# Substitutions in a minibinder against a cyclic nucleotide-binding domain

The target is a cyclic nucleotide-binding domain-containing protein from Nocardioidaceae.

Target sequence: MRLHPQNKKIRMLRALPLFADCKTRELAEVAAIADEIQLPAGRVMARENAEGGEFIVIAEGTAEVTAEVQHGDQSIADLGPGDFFGEIALVTGRRRNATVVATSPVRALVIEGHAFLSLLEHSPRIRARVETAVAERLARAS

Starting binder, the first template: MEEEEKKKRIRKLKREILKLVKKVKPNPEEVEKFKEKLKKSKSFEDLIKIFRLLLEKYKNIYIY

Folding the sequences together gives this model.
Amino acid sequence: MRLHPQNKKIRMLRALPLFADCKTRELAEVAAIADEIQLPAGRVMARENAEGGEFIVIAEGTAEVTAEVQHGDQSIADLGPGDFFGEIALVTGRRRNATVVATSPVRALVIEGHAFLSLLEHSPRIRARVETAVAERLARAS
Amino acid sequence: MEEEEKKKRIRKLKREILKLVKKVKPNPEEVEKFKEKLKKSKSFEDLIKIFRLLLEKYKNIYIY
């Protein structure tokens, strides 16, 4: 029996901590707006000072967050499977001030920013999870 | 029950924003101004507006 492409994506979403408690209908909504991508090591996934953007969830692989400072780049964080980014820039409307670069081959889910914000307006469980994640990210911002 | 969970998330976000305010080492008067803004906030949107003010003023807060 061949699985529907959306069903495969739903399985991937359910395996990610951000979506683990979502109901099937909520996951189908996310699957409809999310694109799966594969990127090689070294690919810039989000660039410092860029406007607009995407919400990105890492399913496999690793990435590094860096920021340009007075004497080169500073490493801010390391990201791995289950981690995501872009949500703070999107909910605040502020430009990113750090760059995310793949440090291994990466499989990720990408949601366009307007679609992400619309998702938060219409999906209370996903909204609640993102609100919690923002608080956790702020706890780490120092 | 859902309202109680939302209030809990709001309280948590307030605490984290206040910690961040203190970490960027503003003067005591500025700390009190942010405390008053946080006290009046009742929604995630209110708190994000306060966080945006921090981002505008303090460049050592990284977002990605």
């Amino acid at each position: 029996m061949r699985l529907h492409p959306q069903n495969k994506k739903i399985r991937m979403l359910r395996a990610l901590p951000l979506f683990a408690d979502c109901k099937t209908r909520e996951l189908a909504e996310v699957a409809a707006i999310a694109d799966e991508i594969q990127l090689p090591a070294g690919r810039v996934m989000a660039r410092e000072n860029a406007e607009g953007g995407e919400f990105i969830v890492i399913a496999e692989g690793t990435a590094e967050v860096t920021a340009e400072v007075q004497h080169g780049d500073q490493s801010i964080a390391d990201l791995g499977p289950g981690d995501f980014f872009g949500e703070i820039a999107l909910v605040t409307g502020r430009r990113r001030n750090a760059t995310v670069v793949a440090t291994s081959p990466v499989r990720a889910l990408v949601i366009e920013g307007h679609a992400f914000l619309s998702l938060l307006e219409h999906s209370p469980r996903i909204r609640a999870r993102v609100e919690t994640a923002v608080a956790e990210r702020l706890a780490r911002a120092s | 029950m859902e309202e109680e969970e939302k209030k809990k998330r709001i309280r948590k976000l307030k605490r984290e924003i206040l910690k961040l305010v203190k970490k960027v080492k503003p003067n005591p008067e500025e700390v009190e101004k942010f405390k008053e803004k946080l006290k009046k906030s009742k929604s995630f949107e209110d708190l994000i507006k306060i966080f945006r003010l921090l981002l505008e003023k303090y460049k050592n807060i990284y977002i990605y």

All structures and changes in binding described here are predicted, not measured.

## L13K/F51M/E56R

Q: Binder L13 (helix 1) touches target A135. In helix 3, F51 lies against target I88, T92 and L138, and E56 pairs with target R94. Is L13K/F51M/E56R predicted to bind better or worse?

A: Much worse, with no reliable placement on the target. R56 may repel R94, and K13 may put charge in a nonpolar contact, but their effects cannot be separated.

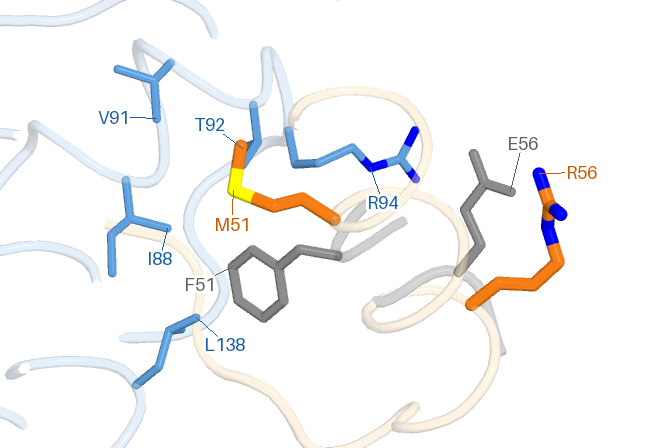
F51M and E56R overlaid on the earlier pose near target I88, T92, R94 and L138, with old side chains gray, new ones orange and target residues blue. Throughout, dashed lines are the polar contacts of just the one model drawn; the text goes by what most predictions agree on, which may be fewer bonds.

## E16F

Q: Binder E16, in helix 1, rests on target A135 and A139. Is E16F predicted to be favourable or unfavourable?

A: Strongly unfavourable. The binding arrangement becomes uncertain. Although the alanines are nonpolar, a rigid ring may fit poorly against them.

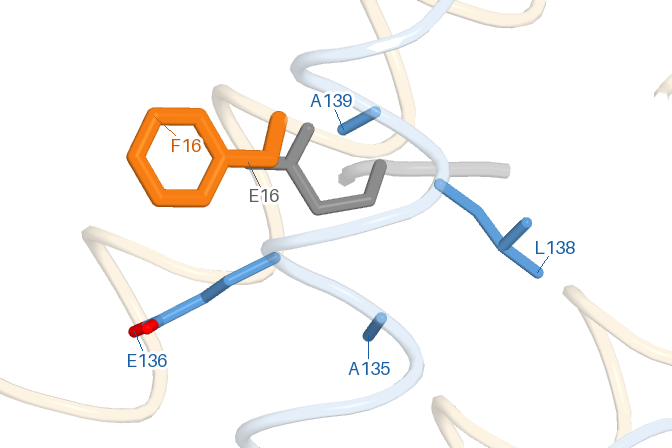
E16F beside target A135, E136, L138 and A139.

## L55M

Q: Binder L55, in helix 3, contacts target T92 and R94. What happens with L55M?

A: Predicted binding decreases. M55 keeps R94 but loses T92, and binder E16 loses target A139. Branched leucine may fill this spot better.

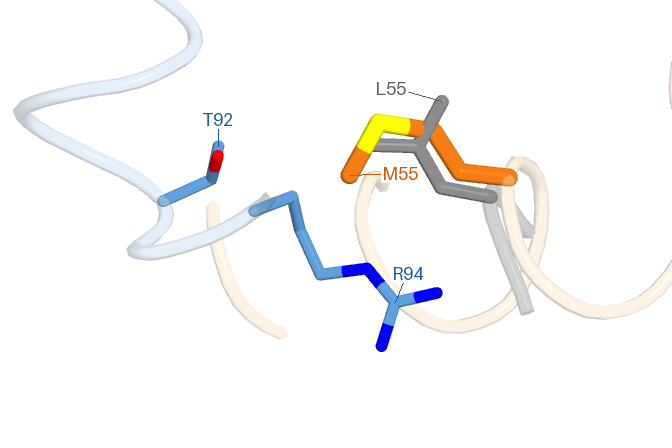
L55M beside target T92 and R94.

## I48M

Q: Binder I48, in helix 3, sits against target V91 and T92. Is predicted binding preserved with I48M?

A: Preserved and greatly improved, so this becomes the template. M48 keeps these partners and adds target V134, probably because its longer, flexible chain reaches further into the nonpolar patch. Binder L13 also gains target V134, F44 gains V91, and R52 hydrogen-bonds to the T92 backbone.

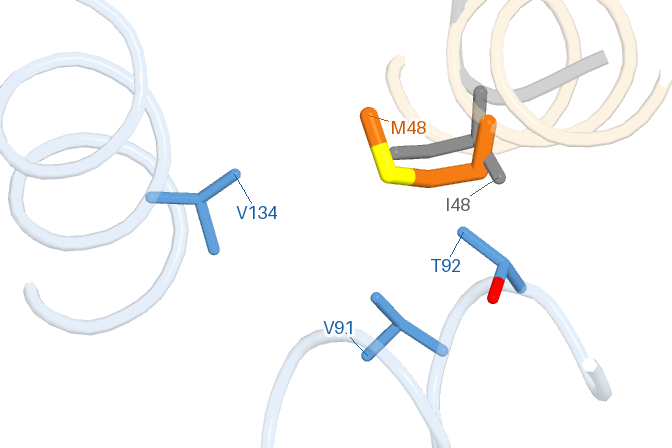
I48M beside target V91, T92 and V134.

## L13F/E16F/M48E

Q: Binder L13 now touches target V134 and A135, E16 touches L138 and A139, and M48 spans V91, T92 and V134. Is binding predicted to be lost with L13F/E16F/M48E?

A: Yes, it declines steeply, and no dependable complex emerges. E16F already fared badly alone, and E48 would probably bury a charge among valines.

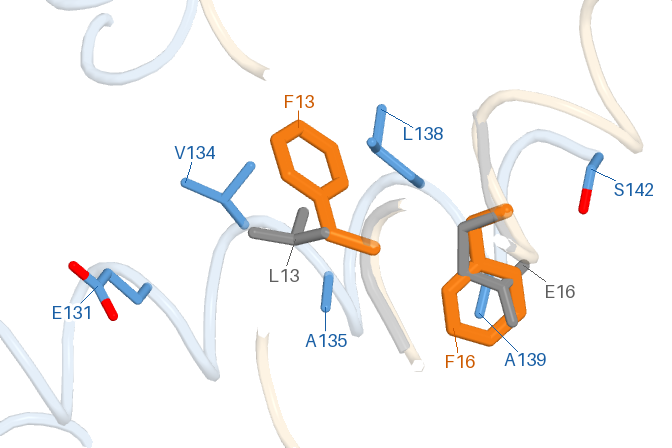
L13F and E16F overlaid on the earlier pose near target V134, A135, L138 and A139.

## M48W

Q: Binder M48 nestles against target V91, T92 and V134. Would M48W beat the template?

A: Probably not; it is predicted to fall far short. W48 keeps V91 but otherwise meets target L120, R127 and E131. The binder shifts, breaking its R9 salt bridge to target E131 and bringing its E16 near the like-charged target E136. Tryptophan seems too bulky for the original fit.

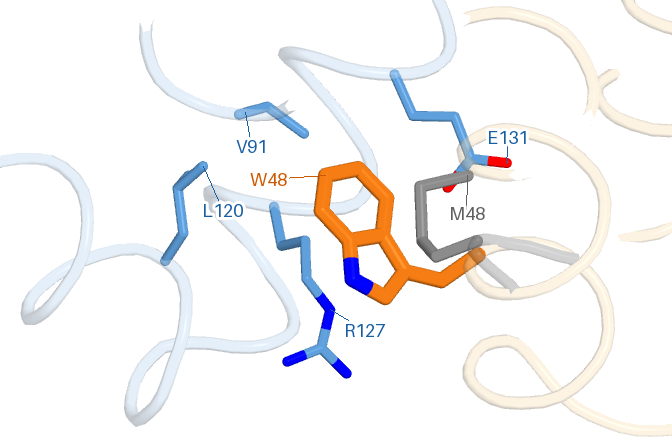
M48W near target V91, L120, R127 and E131, with the old binder overlaid on the new pose.

## F51W

Q: Binder F51 lies against target I88, T92 and L138. Should F51W bind better or worse?

A: Predicted binding drops sharply, and the binder's position is unresolved. The larger ring probably crowds this mostly nonpolar site.

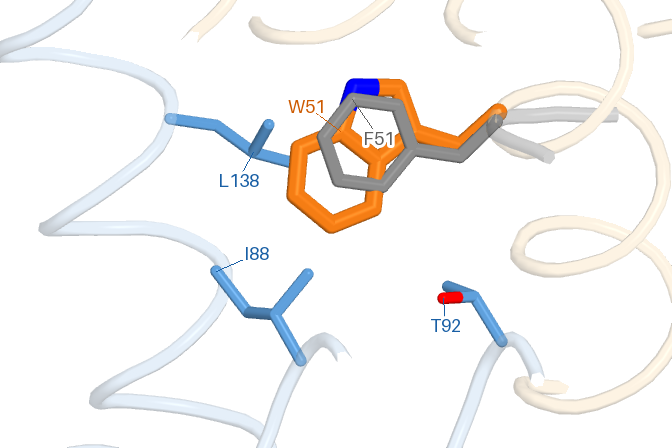
F51W beside target I88, T92 and L138.

## F44R/E45Y/M48Q

Q: In helix 3, binder F44 covers target V91, E131 and V134, E45 pairs with R127, and M48 touches V91, T92 and V134. Is F44R/E45Y/M48Q favourable?

A: It is predicted to be very unfavourable, without a trustworthy bound structure. Polar groups facing the valines and removal of the salt-bridging acid could both contribute.

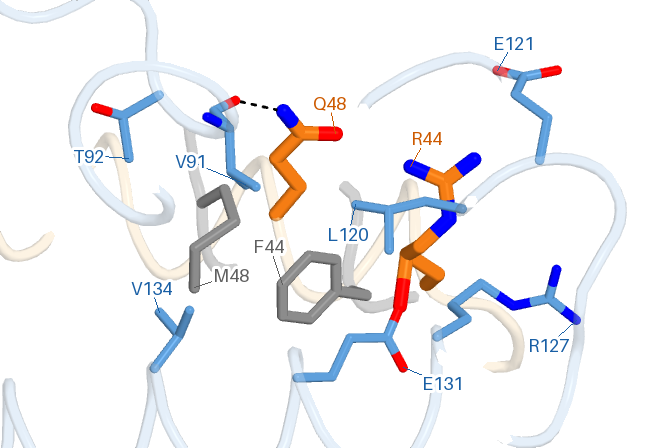
F44R and M48Q near target V91, T92, R127, E131 and V134.

## E16H/I63H/Y64L

Q: Binder E16 touches target L138 and A139. In the binder's tail, I63 contacts target I88, A89, R94 and R96, while Y64 contacts V65, F85, A98 and R137. Their backbones hydrogen-bond to target N97 and G86, respectively. What does E16H/I63H/Y64L do?

A: Computed binding decreases greatly, and the docking is uncertain. A more polar residue at 63 and a smaller one at 64 may loosen the tail, though E16H could also matter.

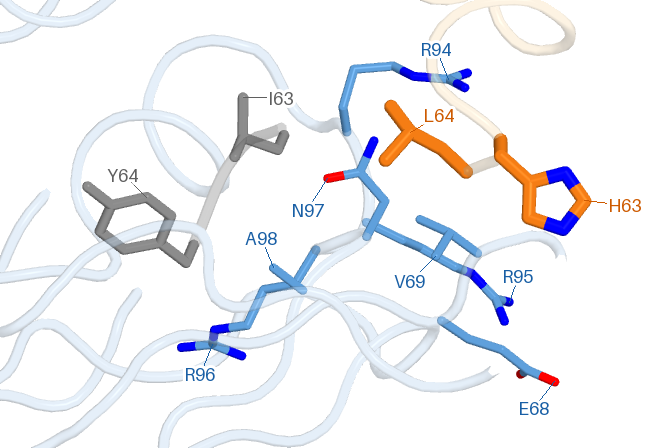
I63H and Y64L overlaid on the earlier pose near target R94, R96, N97 and A98.

## K12P

Q: Binder K12, in helix 1, leans on target A135. Is predicted binding preserved with K12P?

A: No, it is much reduced. P12 makes no lasting target contact, and binder M48 loses target T92. Proline lacks a backbone NH and probably distorts the helix.

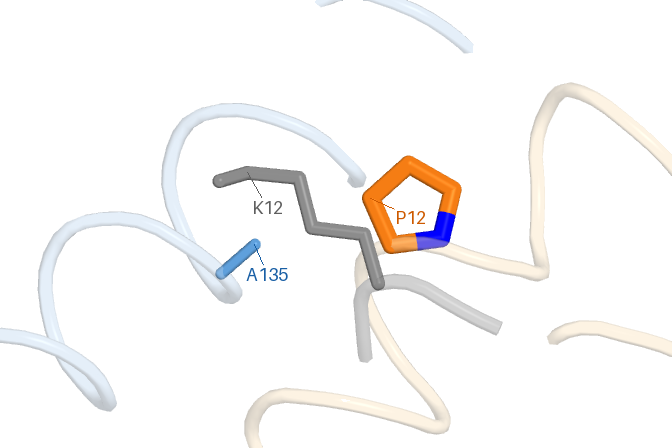
K12P beside target A135.

## K12R/K49E/Y62K

Q: Binder K12 touches target A135, K49 in helix 3 has no stable partner, and Y62 in the tail rests on target A67 and I76. Is binding lost with K12R/K49E/Y62K?

A: No, a gain is predicted, and all three substitutions enter the template. R12 keeps A135, E49 still has no partner, and K62 hydrogen-bonds to the target E68 backbone. Binder I17 and I63 gain target L138, while R52 loses its hydrogen bond to T92. The new tail bond may help, but no substitution is tested alone.

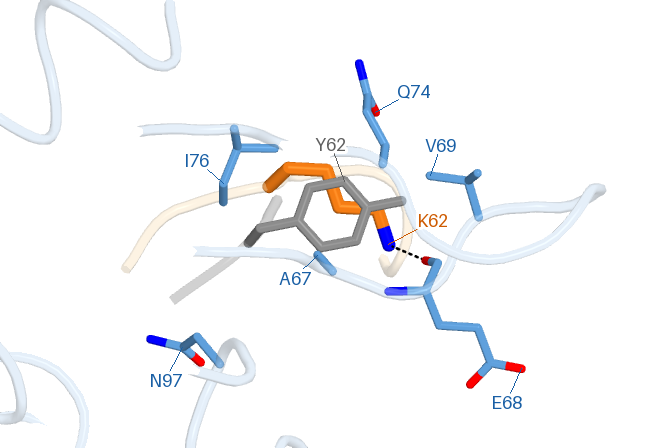
Y62K near target A67, E68 and I76.

## L13N/E45D/I63A

Q: Binder L13 contacts target V134 and A135, E45 pairs with R127, and I63 now touches I88, R137, L138 and A141. Would L13N/E45D/I63A beat the template?

A: Probably not; predicted binding is far weaker. D45 keeps the salt bridge, but N13 loses V134, and A63 makes only a backbone hydrogen bond to target N97. Lost nonpolar packing is a plausible cause.

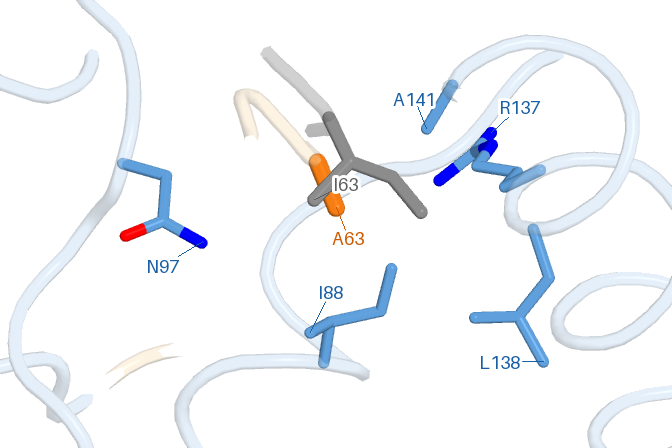
I63A near target I88, N97, R137, L138 and A141.

## L13I/L55K/Y64F

Q: Binder L13 touches target V134 and A135, and L55 touches R94. Y64 now lies against target V65, I76, A77, L79 and R137, with its backbone hydrogen-bonded to R137. Does L13I/L55K/Y64F bind better or worse?

A: Far worse in the prediction, which settles on no clear arrangement. K55 may repel R94, although the altered branching at 13 or the missing hydroxyl at 64 could also count.

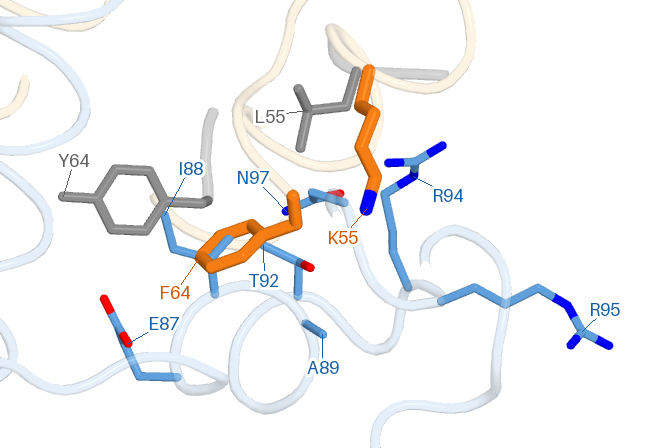
L55K and Y64F overlaid on the earlier pose near target I88, T92, R94 and N97.

## E16K

Q: Binder E16 rests on target L138 and A139. Is E16K favourable or unfavourable?

A: Highly unfavourable, as computed. K16 touches the same residues, so contacts do not explain the drop. Glutamate may help balance the lysine- and arginine-rich helix 1.

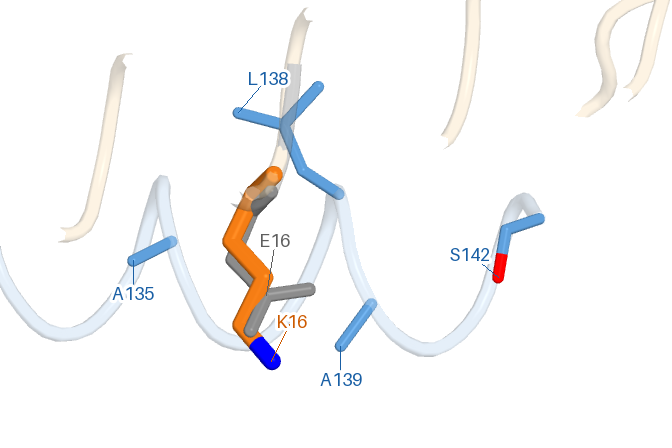
E16K beside target A135, L138, A139 and S142.

## F51L/R52M/N60D

Q: Binder F51 contacts target I88, T92 and L138, its neighbour R52 contacts T92 and R94, and N60 in the tail has no regular partner. What happens with F51L/R52M/N60D?

A: Predicted binding increases, and the template takes all three substitutions. L51 keeps only L138, M52 spreads across target I88, T92, R94 and N97, and D60 remains unpartnered. Binder E49 now forms a salt bridge with R94, and F44 gains target V130. Methionine may cover surface that F51 vacates while removing a positive charge beside R94, though the credit cannot be divided.

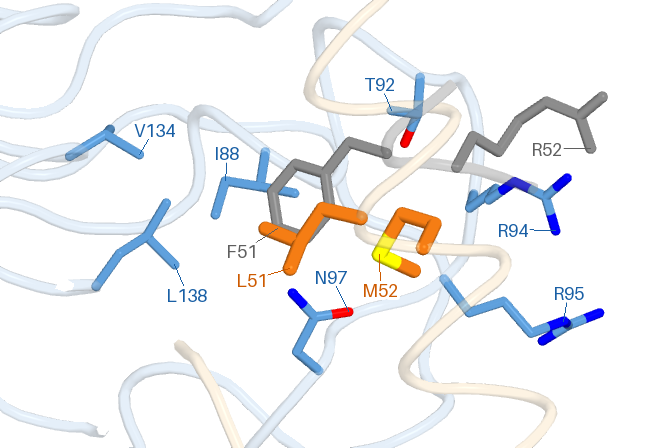
F51L and R52M near target I88, T92, R94, N97 and L138.

## R12N/K23N/E45D

Q: Binder R12 touches target A135, and E45 pairs with R127. K23, in helix 1, touches target S142 and hydrogen-bonds to the A141 backbone. Is binding preserved with R12N/K23N/E45D?

A: No, a large reduction is predicted. N12 only grazes A135, N23 keeps S142 but loses the hydrogen bond, and D45 still pairs with R127. Binder K59 also approaches the like-charged target R94. The asparagines may be too short.

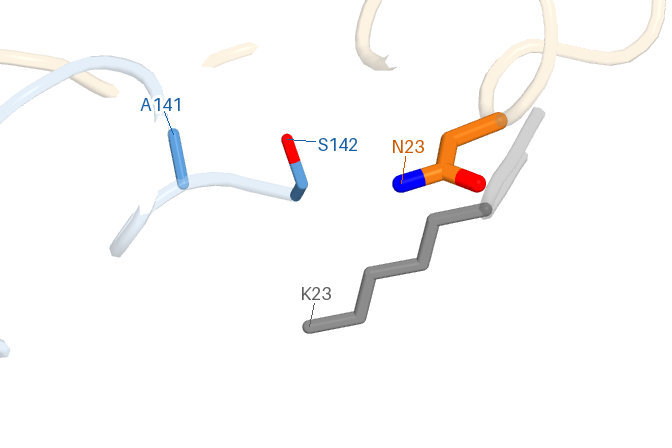
K23N beside target A141 and S142.

## F44G/E49P/L51M

Q: Binder F44 covers target V91, V130, E131 and V134, E49 pairs with R94, and L51 touches L138. Is binding lost with F44G/E49P/L51M?

A: Yes, predicted binding declines heavily, leaving no convincing complex. Glycine removes the ring, proline removes the acid, and both probably destabilise helix 3.

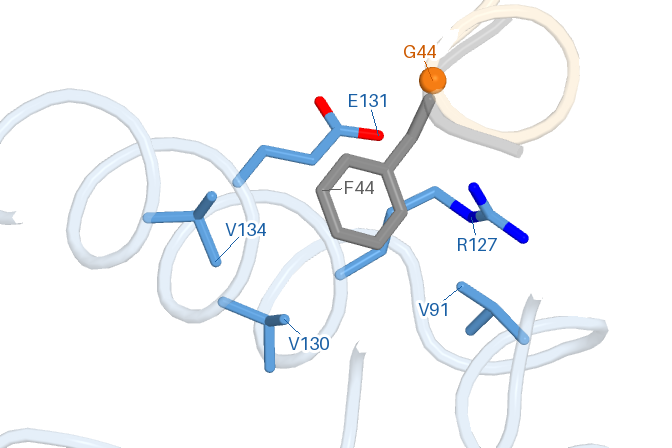
F44G overlaid on the earlier pose near target V91, V130, E131 and V134.

## The final design

The best design carries K12R/I48M/K49E/F51L/R52M/N60D/Y62K. It has a confidently modelled interface and is predicted to bind far better than the start.

Final sequence: MEEEEKKKRIRRLKREILKLVKKVKPNPEEVEKFKEKLKKSKSFEDLMEILMLLLEKYKDIKIY

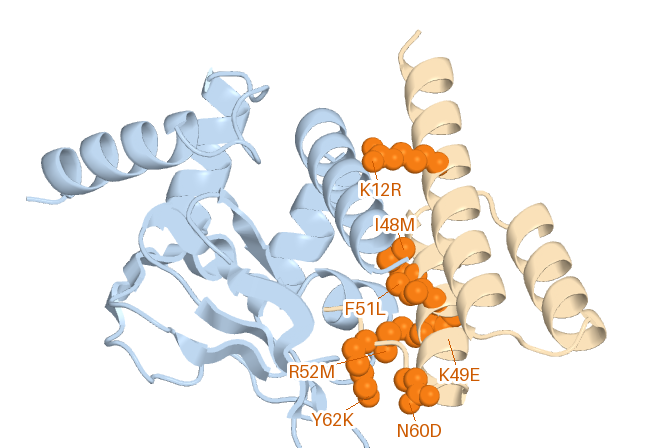
The final complex, with the target pale blue, the binder pale orange and side chains that differ from the start as orange spheres.

## What the target wants

The predictions favour nonpolar side chains of the right size against target I88, V91, V134 and L138, supplied by binder L13, F44, M48, L51 and M52. Methionine at 48 has the clearest support, as the only substitution that helps on its own.

Around this core, they favour acids facing target arginines: binder E45 at R127, and E49 and E56 at R94. Helix 1 offers R9 to target E131, long side chains at 12 and 23, and glutamate at 16. In the tail, K62 hydrogen-bonds to the target E68 backbone, I63 meets N97 and L138, and Y64 fills a largely nonpolar site by V65, I76 and L79. Many of these preferences rest on grouped substitutions and remain tentative.

The predictions argue against tryptophan at 48 or 51, phenylalanine or lysine at 16, methionine at 55, and proline within the helices. Less directly, they discourage polar groups in the core, a small residue at 63, and added positive charge near target R94.